Side-chain swaps in a minibinder against a DUF3467 domain-containing protein

The target is a DUF3467 domain-containing protein, modelled with this sequence: MAQQNLPEVESTTPQPQDPNAISIELSEDIAEGEYANLAMIAHSNSEFVIDFIRLMPGLPKAKVKSRIILTPEHAKRLVAALNENIERFEQANGAIKEQPNDGPLYPMGFGGKIGEA

The starting minibinder has 82 residues: SIVVRKGGMTLRLVGDDLRINLRDGEWRVVLFLDLSGYSRNRDIIEVFQQVIEILQDNAPRSQDAADAVAALRNIIERLRAQ

Predicted complex (target, then binder):
């Protein structure tokens, strides 16, 4: 006898009730997420590729855990969105310790300082 | 901290952050690696060897990748000497 208090989708078949609505499903194997300690970001004229990789002592080979391919426009938008999220985190938790300057995704002034001052 | 620049390749190892910037043909590649989970030189050496394998497998014709491999091998030798 199934109990209604189990966490599951409201419908046994995830069909939108509104024909303009889109539902998003997160399968269990994706929801577990992937730990990664190496990111490889590459671009050519037409695309950006981001590989998230886990390196681990004792393993014979490194494995790409996730590869995301973006247009240059989408890569630029992702960077802006991530920066906004990082700014919110820092407002709540204090500054994240940074490595020396050679790699911020944005100029240090981008955090709204040039246009907002 | 260790900074190596050769040709179009830059490698920086500062604290627990390894970053490598290189070219492979028309591709511009940036790798960053978080080492904060590893304290033993043996573990760091194995992880750097995996980075070498990634570079050799995925950019075998890139001079920048070859220069990054050489830089990583020099760092590994320093770690073995400690």
């Amino acid at each position: 006898m199934a109990q209604q208090n189990l966490p599951e989708v409201e419908s046994t078949t995830p069909q939108p009730q509104d024909p303009n609505a889109i539902s998003i499903e997160l399968s269990e194997d994706i929801a577990e997420g992937e730990y990664a300690n190496l990111a490889m970001i590459a671009h050519s004229n037409s695309e950006f590729v981001i590989d998230f990789i886990r390196l681990m002592p004792g393993l014979p080979k490194a494995k790409v855990k996730s590869r995301i391919i973006l247009t240059p426009e989408h890569a630029k938008r992702l960077v802006a969105a991530l920066n906004e999220n990082i700014e919110r985190f820092e407002q709540a938790n204090g500054a994240i310790k940074e490595q020396p300057n050679d790699g911020p995704l944005y100029p240090m002034g981008f955090g709204g300082k040039i246009g907002e001052a | 901290s260790i900074v190596v620049r050769k040709g179009g390749m830059t490698l920086r190892l500062v604290g627990d952050d390894l970053r490598i910037n290189l070219r492979d043909g028309e591709w511009r590649v940036v790798l960053f690696l978080d080492l904060s989970g590893y304290s033993r030189n043996r573990d760091i050496i194995e992880v750097f060897q995996q980075v070498i394998e990634i570079l050799q497998d995925n950019a075998p014709r890139s001079q920048d990748a070859a220069d990054a491999v050489a830089a990583l091998r020099n760092i590994i030798e320093r770690l073995r000497a400690q």

The site centres on a target strand running from Asn37 to His43 and a loop from Leu55 to Ala62. The binder's fourth strand pairs with that strand, and its first helix lies against the loop. All structures and binding outcomes here are computed, not measured. Each candidate is compared with the parent, the best design so far.

1. Binder Val47, in the first helix, rests against target Leu55 and Pro57. Which way does predicted affinity move with Val47Ala? Downward. The candidate cannot be placed reliably on the target, probably because alanine is too small to cover this nonpolar patch. Valine stays.

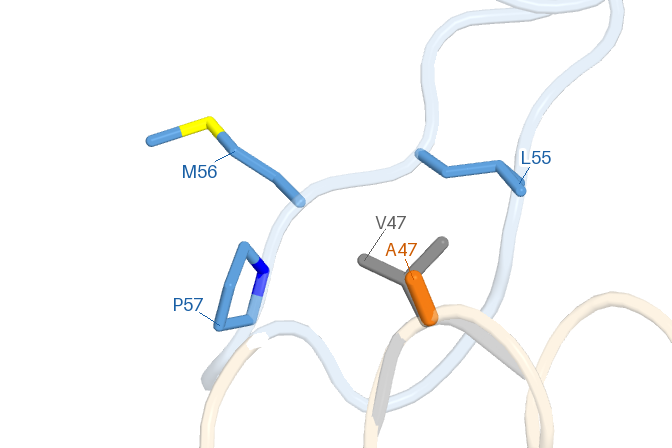
Val47Ala is overlaid on the parent's pose, with the old side chain gray, the new one orange, and target Leu55, Met56 and Pro57 blue. Each close-up shows one of several predicted models, with close polar atoms joined by dashes; the discussion ignores those that don't recur across predictions.

2. Binder Tyr38, in a loop, touches target Pro57 and hydrogen-bonds to Asn37 and the Leu55 backbone. Does Tyr38Phe hurt predicted binding? No, it helps, and the swap is kept. Phenylalanine loses both hydrogen bonds but still meets Pro57. The hydroxyl's bonds may not have repaid the cost of removing it from water.

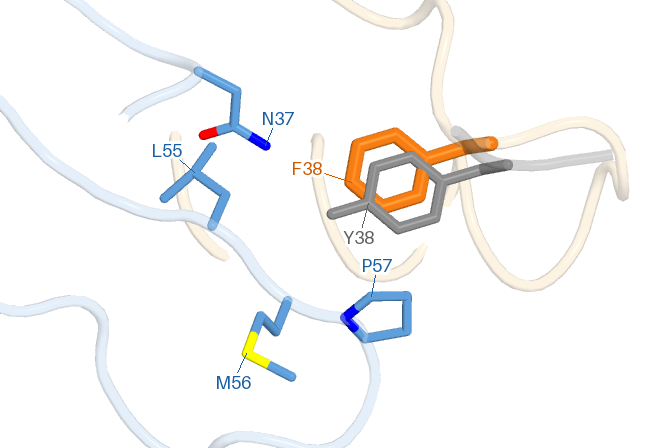
Tyr38Phe is shown with target Asn37, Leu55, Met56 and Pro57.

3. Binder Arg28, in the fourth strand, lies against target His43, and their backbones hydrogen-bond. Is predicted binding increased, decreased or unchanged by Arg28Pro? Essentially unchanged, so arginine stays. Proline, which has no amide hydrogen, loses the bond but still touches His43. Binder Trp27 also loses target Glu47, and binder Ile54 loses target Ile53. Why these losses cost so little is unclear.

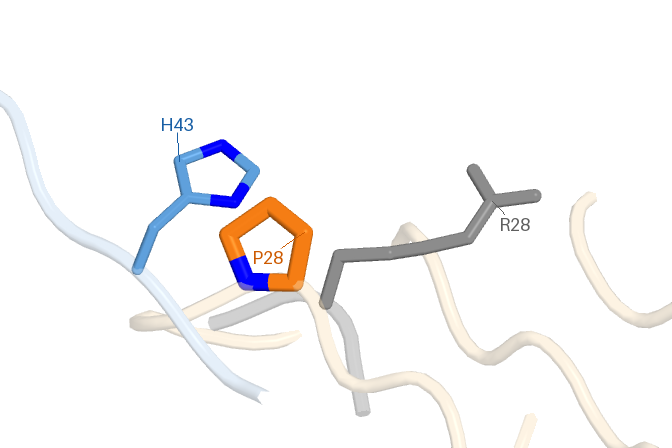
Arg28Pro is shown beside target His43.

4. Binder Arg5, in the first strand, has no consistent target contact. Does Arg5Lys make a better predicted binder? No, a far worse one, and it is dropped. No dependable binding arrangement emerges, although the positive charge is preserved. The contacts do not explain this.

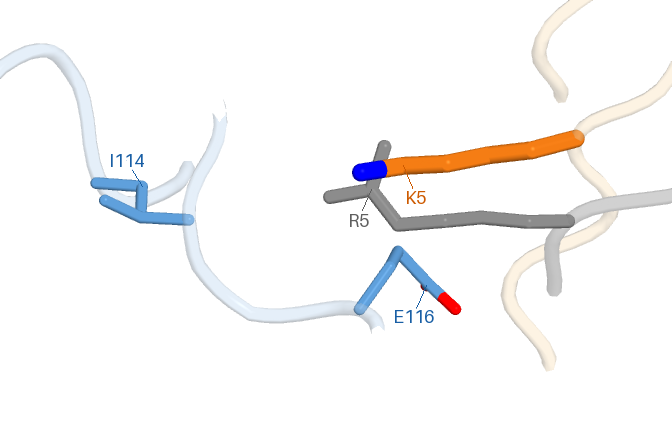
Arg5Lys is overlaid on the parent's pose, with target Ile114 and Glu116.

5. Binder Val29, in the fourth strand, sits against target Met40 and Ala42. Does Val29Phe improve predicted affinity? No, it holds steady, and valine stays. The ring meets the same residues, suggesting room for bulk but no reward for it.

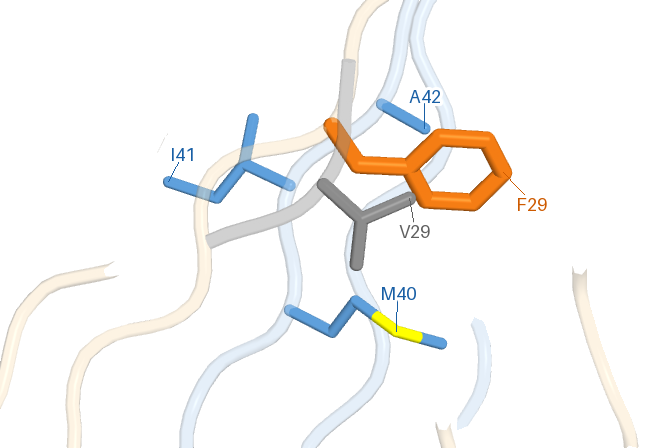
Val29Phe appears with target Met40, Ile41 and Ala42.

6. Binder Glu46, in the first helix, touches target Pro57 and hydrogen-bonds to the Gly58 backbone. Where does Glu46Asp send predicted affinity? Sharply downward, so glutamate stays. Aspartate makes both contacts, but the binder shifts. Reaching the loop with a shorter side chain may compromise the fit elsewhere.

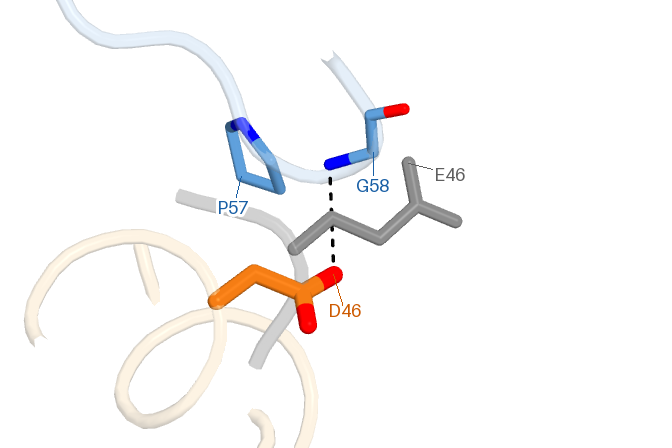
Glu46Asp appears with target Pro57 and Gly58.

7. Binder Asp43, in the same helix, also leans on target Pro57. Does Asp43Ser hurt predicted binding? Yes, badly, and it is discarded. Serine still touches Pro57, so the contacts give no explanation, though the lost negative charge might matter.

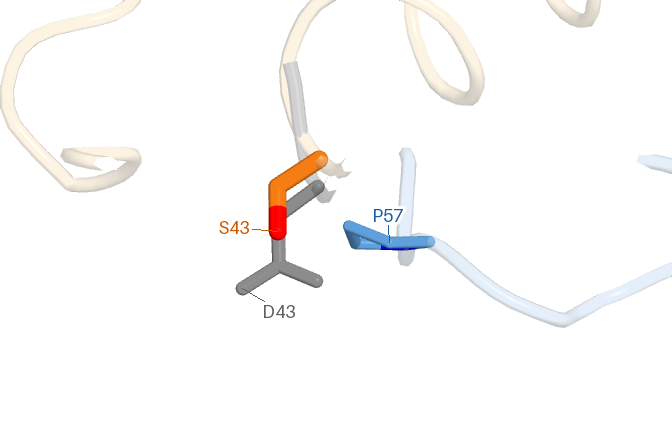
Asp43Ser is shown beside target Pro57.

8. Binder Val30, in the fourth strand, pairs backbone to backbone with target Ile41. Is modelled binding increased, decreased or unchanged by Val30Thr? Increased, and this candidate becomes the parent. The pairing persists, while binder Ile54 loses touch with target Ile53 and Ala62. Threonine keeps the branched shape that suits strands and adds a hydroxyl that may suit nearby water, but no new contact explains the gain.

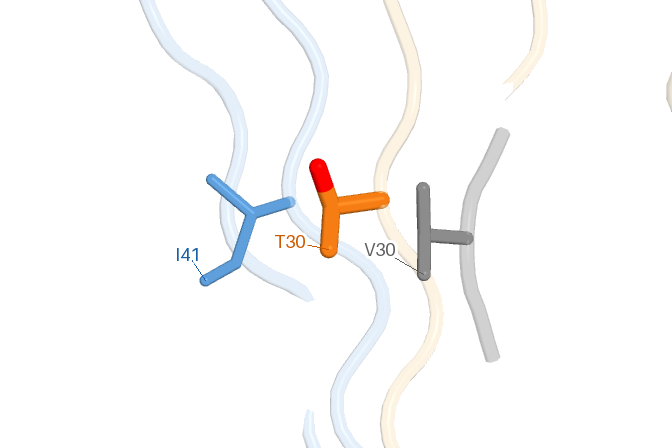
Val30Thr is shown beside target Ile41.

9. Binder Arg5 still lacks a regular partner on the target. Does Arg5Pro make a better predicted binder? No, it is about the same, and arginine stays. The binder shifts, and proline finds no lasting contact either. A positive charge here appears dispensable in this parent.

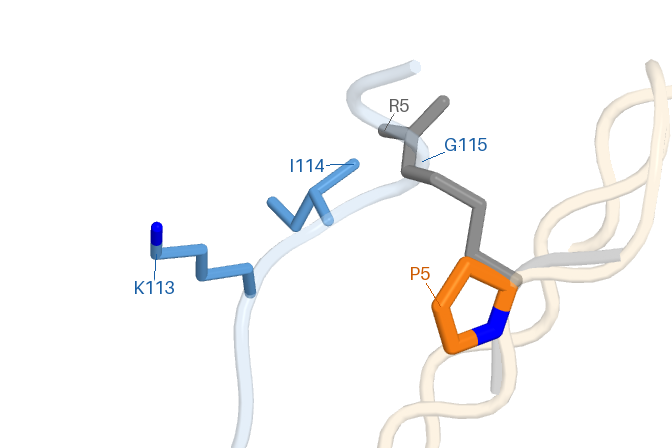
Arg5Pro is shown with target Lys113, Ile114 and Gly115, the parent overlaid on the candidate's pose.

10. Binder Gln50, in the first helix, hydrogen-bonds to the backbones of target Met56 and Leu59. Does Gln50Leu improve computed affinity? No, it stays level, so glutamine remains. Leucine instead nestles against target Leu55, Leu59 and Lys61, and binder Ile54 regains target Ala62. Nonpolar packing seems to offset the lost bonds.

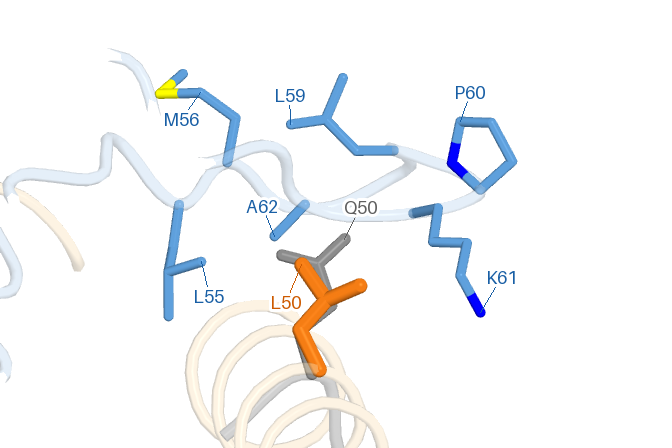
Gln50Leu appears with target Leu55, Met56 and Leu59 through Ala62.

11. Binder Ile54, further along that helix, now rests on target Met40. Which way does predicted affinity move with Ile54Gln? Hardly at all, and isoleucine stays. Glutamine only grazes target Met40, Ile53 and Ala62, suggesting that close packing here contributes little.

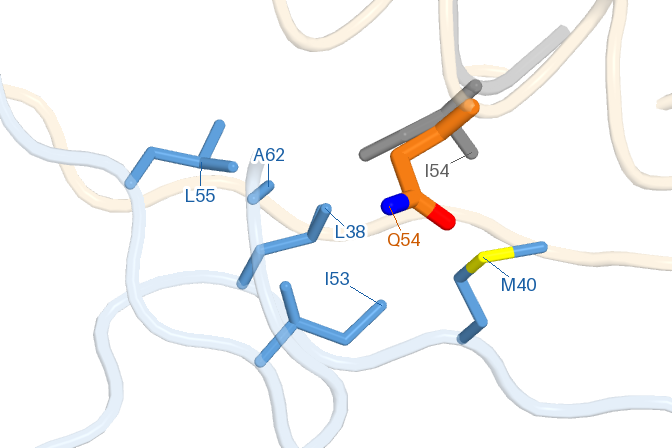
Ile54Gln appears among target residues including Met40, Ile53 and Ala62.

12. Binder Ile2, in the first strand, makes no sustained target contact. Does Ile2Trp hurt predicted binding? No, it is essentially unchanged, and the parent stands. Tryptophan finds no steady partner, and a new contact between binder Val3 and target Ile114 apparently adds little.

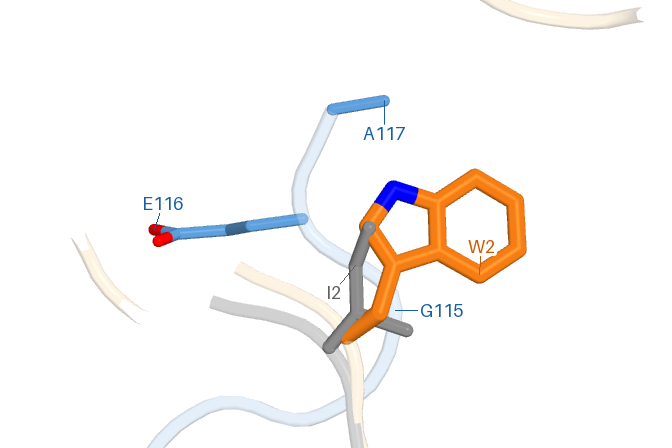
Ile2Trp is shown with target Gly115, Glu116 and Ala117, the parent overlaid on the candidate's pose.

13. At the same unengaged binder position, is predicted binding increased, decreased or unchanged by Ile2Val? About unchanged, so isoleucine stays. Valine also forms no lasting contact. With larger and smaller residues both tolerated, size seems unimportant here.

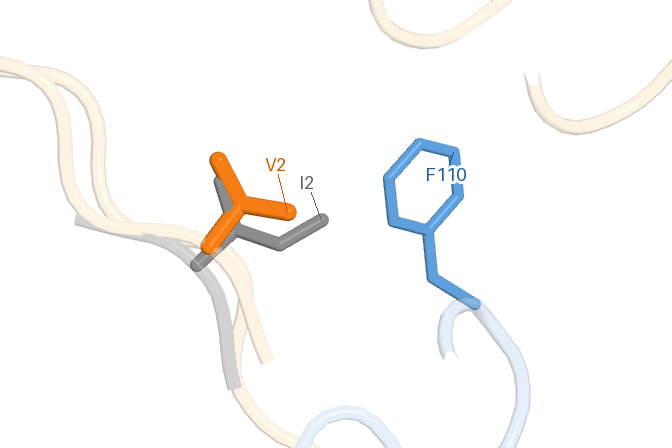
Ile2Val is shown with target Phe110, the parent overlaid on the candidate's pose.

14. Binder Val4, also in the first strand, has no regular target contact. Does Val4Trp make a better predicted binder? No, much the same one, and valine stays. Tryptophan brushes target Gly115 and Glu116, while binder Ile2 picks up target Phe110. This end of the target may be too mobile to offer much grip.

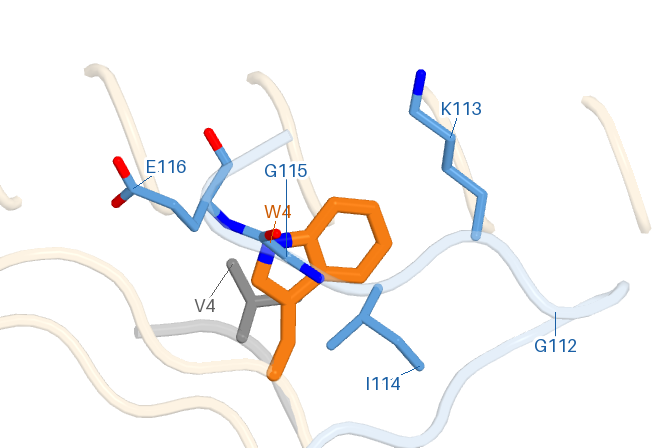
Val4Trp appears with target Gly112 through Glu116.

15. Binder Arg5 remains without a settled contact in the parent. Does Arg5Trp improve predicted affinity? No, it is steady, and the swap is not kept. Tryptophan reaches target Pro107, but although aromatic rings often pair well with proline, this contact seems to add little.

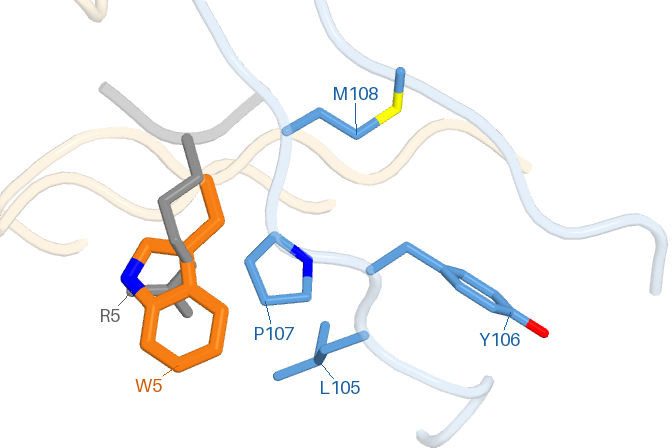
Arg5Trp appears with target Leu105 through Met108.

16. Binder Leu31, in the fourth strand, presses against target Leu38 and Met40. Where does predicted affinity go with Leu31Met? Essentially nowhere, so leucine stays. The binder shifts, but methionine keeps both partners, probably because it is similarly sized and also nonpolar.

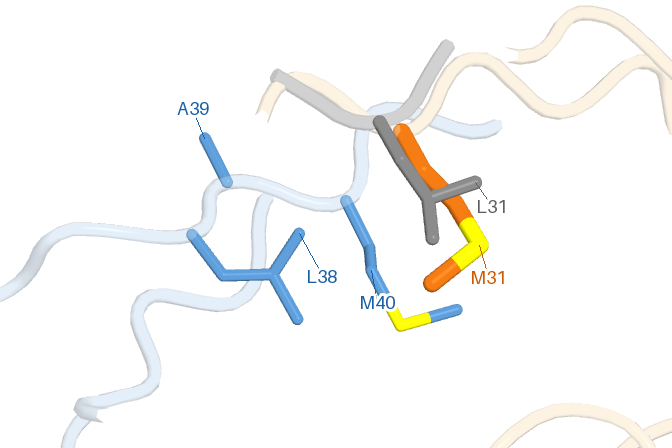
Leu31Met is shown with target Leu38, Ala39 and Met40.

17. Binder Phe32, in the fourth strand, covers target Ala39 and Ile41 and pairs with the Ala39 backbone. Does Phe32Ala hurt predicted binding? No, it helps, and the swap is kept. Alanine gives up the side-chain packing but retains the backbone bond. Removing the ring may let the strands settle together, although the contacts alone do not explain the gain.

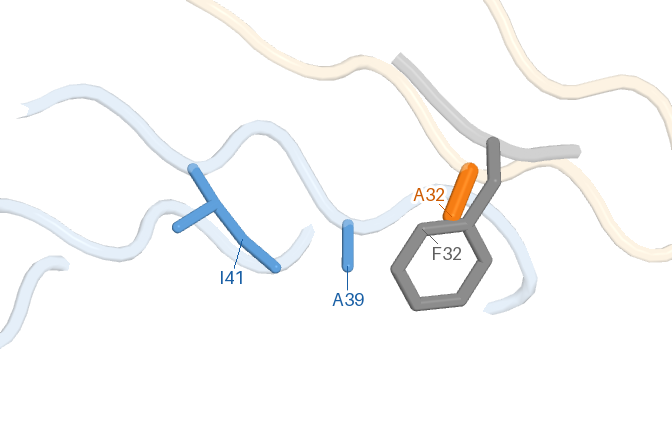
Phe32Ala is shown with target Ala39 and Ile41.

The best design overall carries Val30Thr/Phe32Ala/Tyr38Phe and is predicted to bind far better than the start: SIVVRKGGMTLRLVGDDLRINLRDGEWRVTLALDLSGFSRNRDIIEVFQQVIEILQDNAPRSQDAADAVAALRNIIERLRAQ

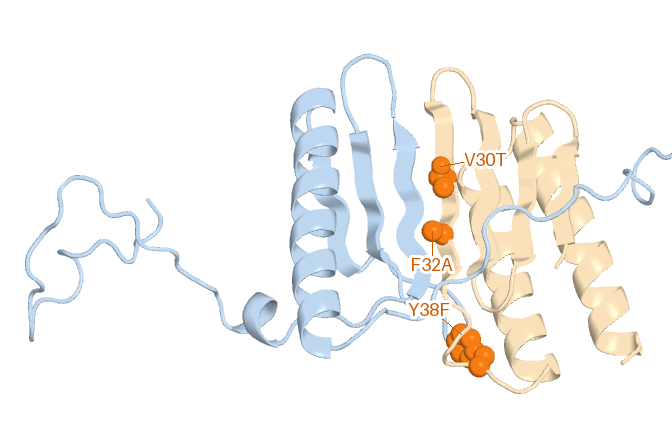
The final complex shows the target in pale blue and the binder in pale orange, with orange spheres for side chains that differ from the start.

The predictions favor a binder whose fourth strand pairs with the target's, joining the backbones of binder positions 28, 30, 32 and 34 to target His43, Ile41, Ala39 and Asn37. Along this strand they prefer threonine to valine at 30 and alanine to phenylalanine at 32. Nonpolar binder residues Trp27, Val29, Leu31 and Leu33 supply packing. Phenylalanine at 29 and methionine at 31 bring no gain, and positions 27 and 33 are untested.

Around target Leu55 and Pro57, the predictions favor binder Phe38, a ring without a hydroxyl, together with nonpolar Val47 and acidic Asp43 and Glu46. Binder position 50 accepts either hydrogen-bonding glutamine or nonpolar leucine. The swaps to avoid are those that shorten side chains facing Pro57, namely Asp43Ser, Glu46Asp and Val47Ala, along with the unexplained Arg5Lys. Tryptophan at binder position 2, 4 or 5 offers no predicted benefit.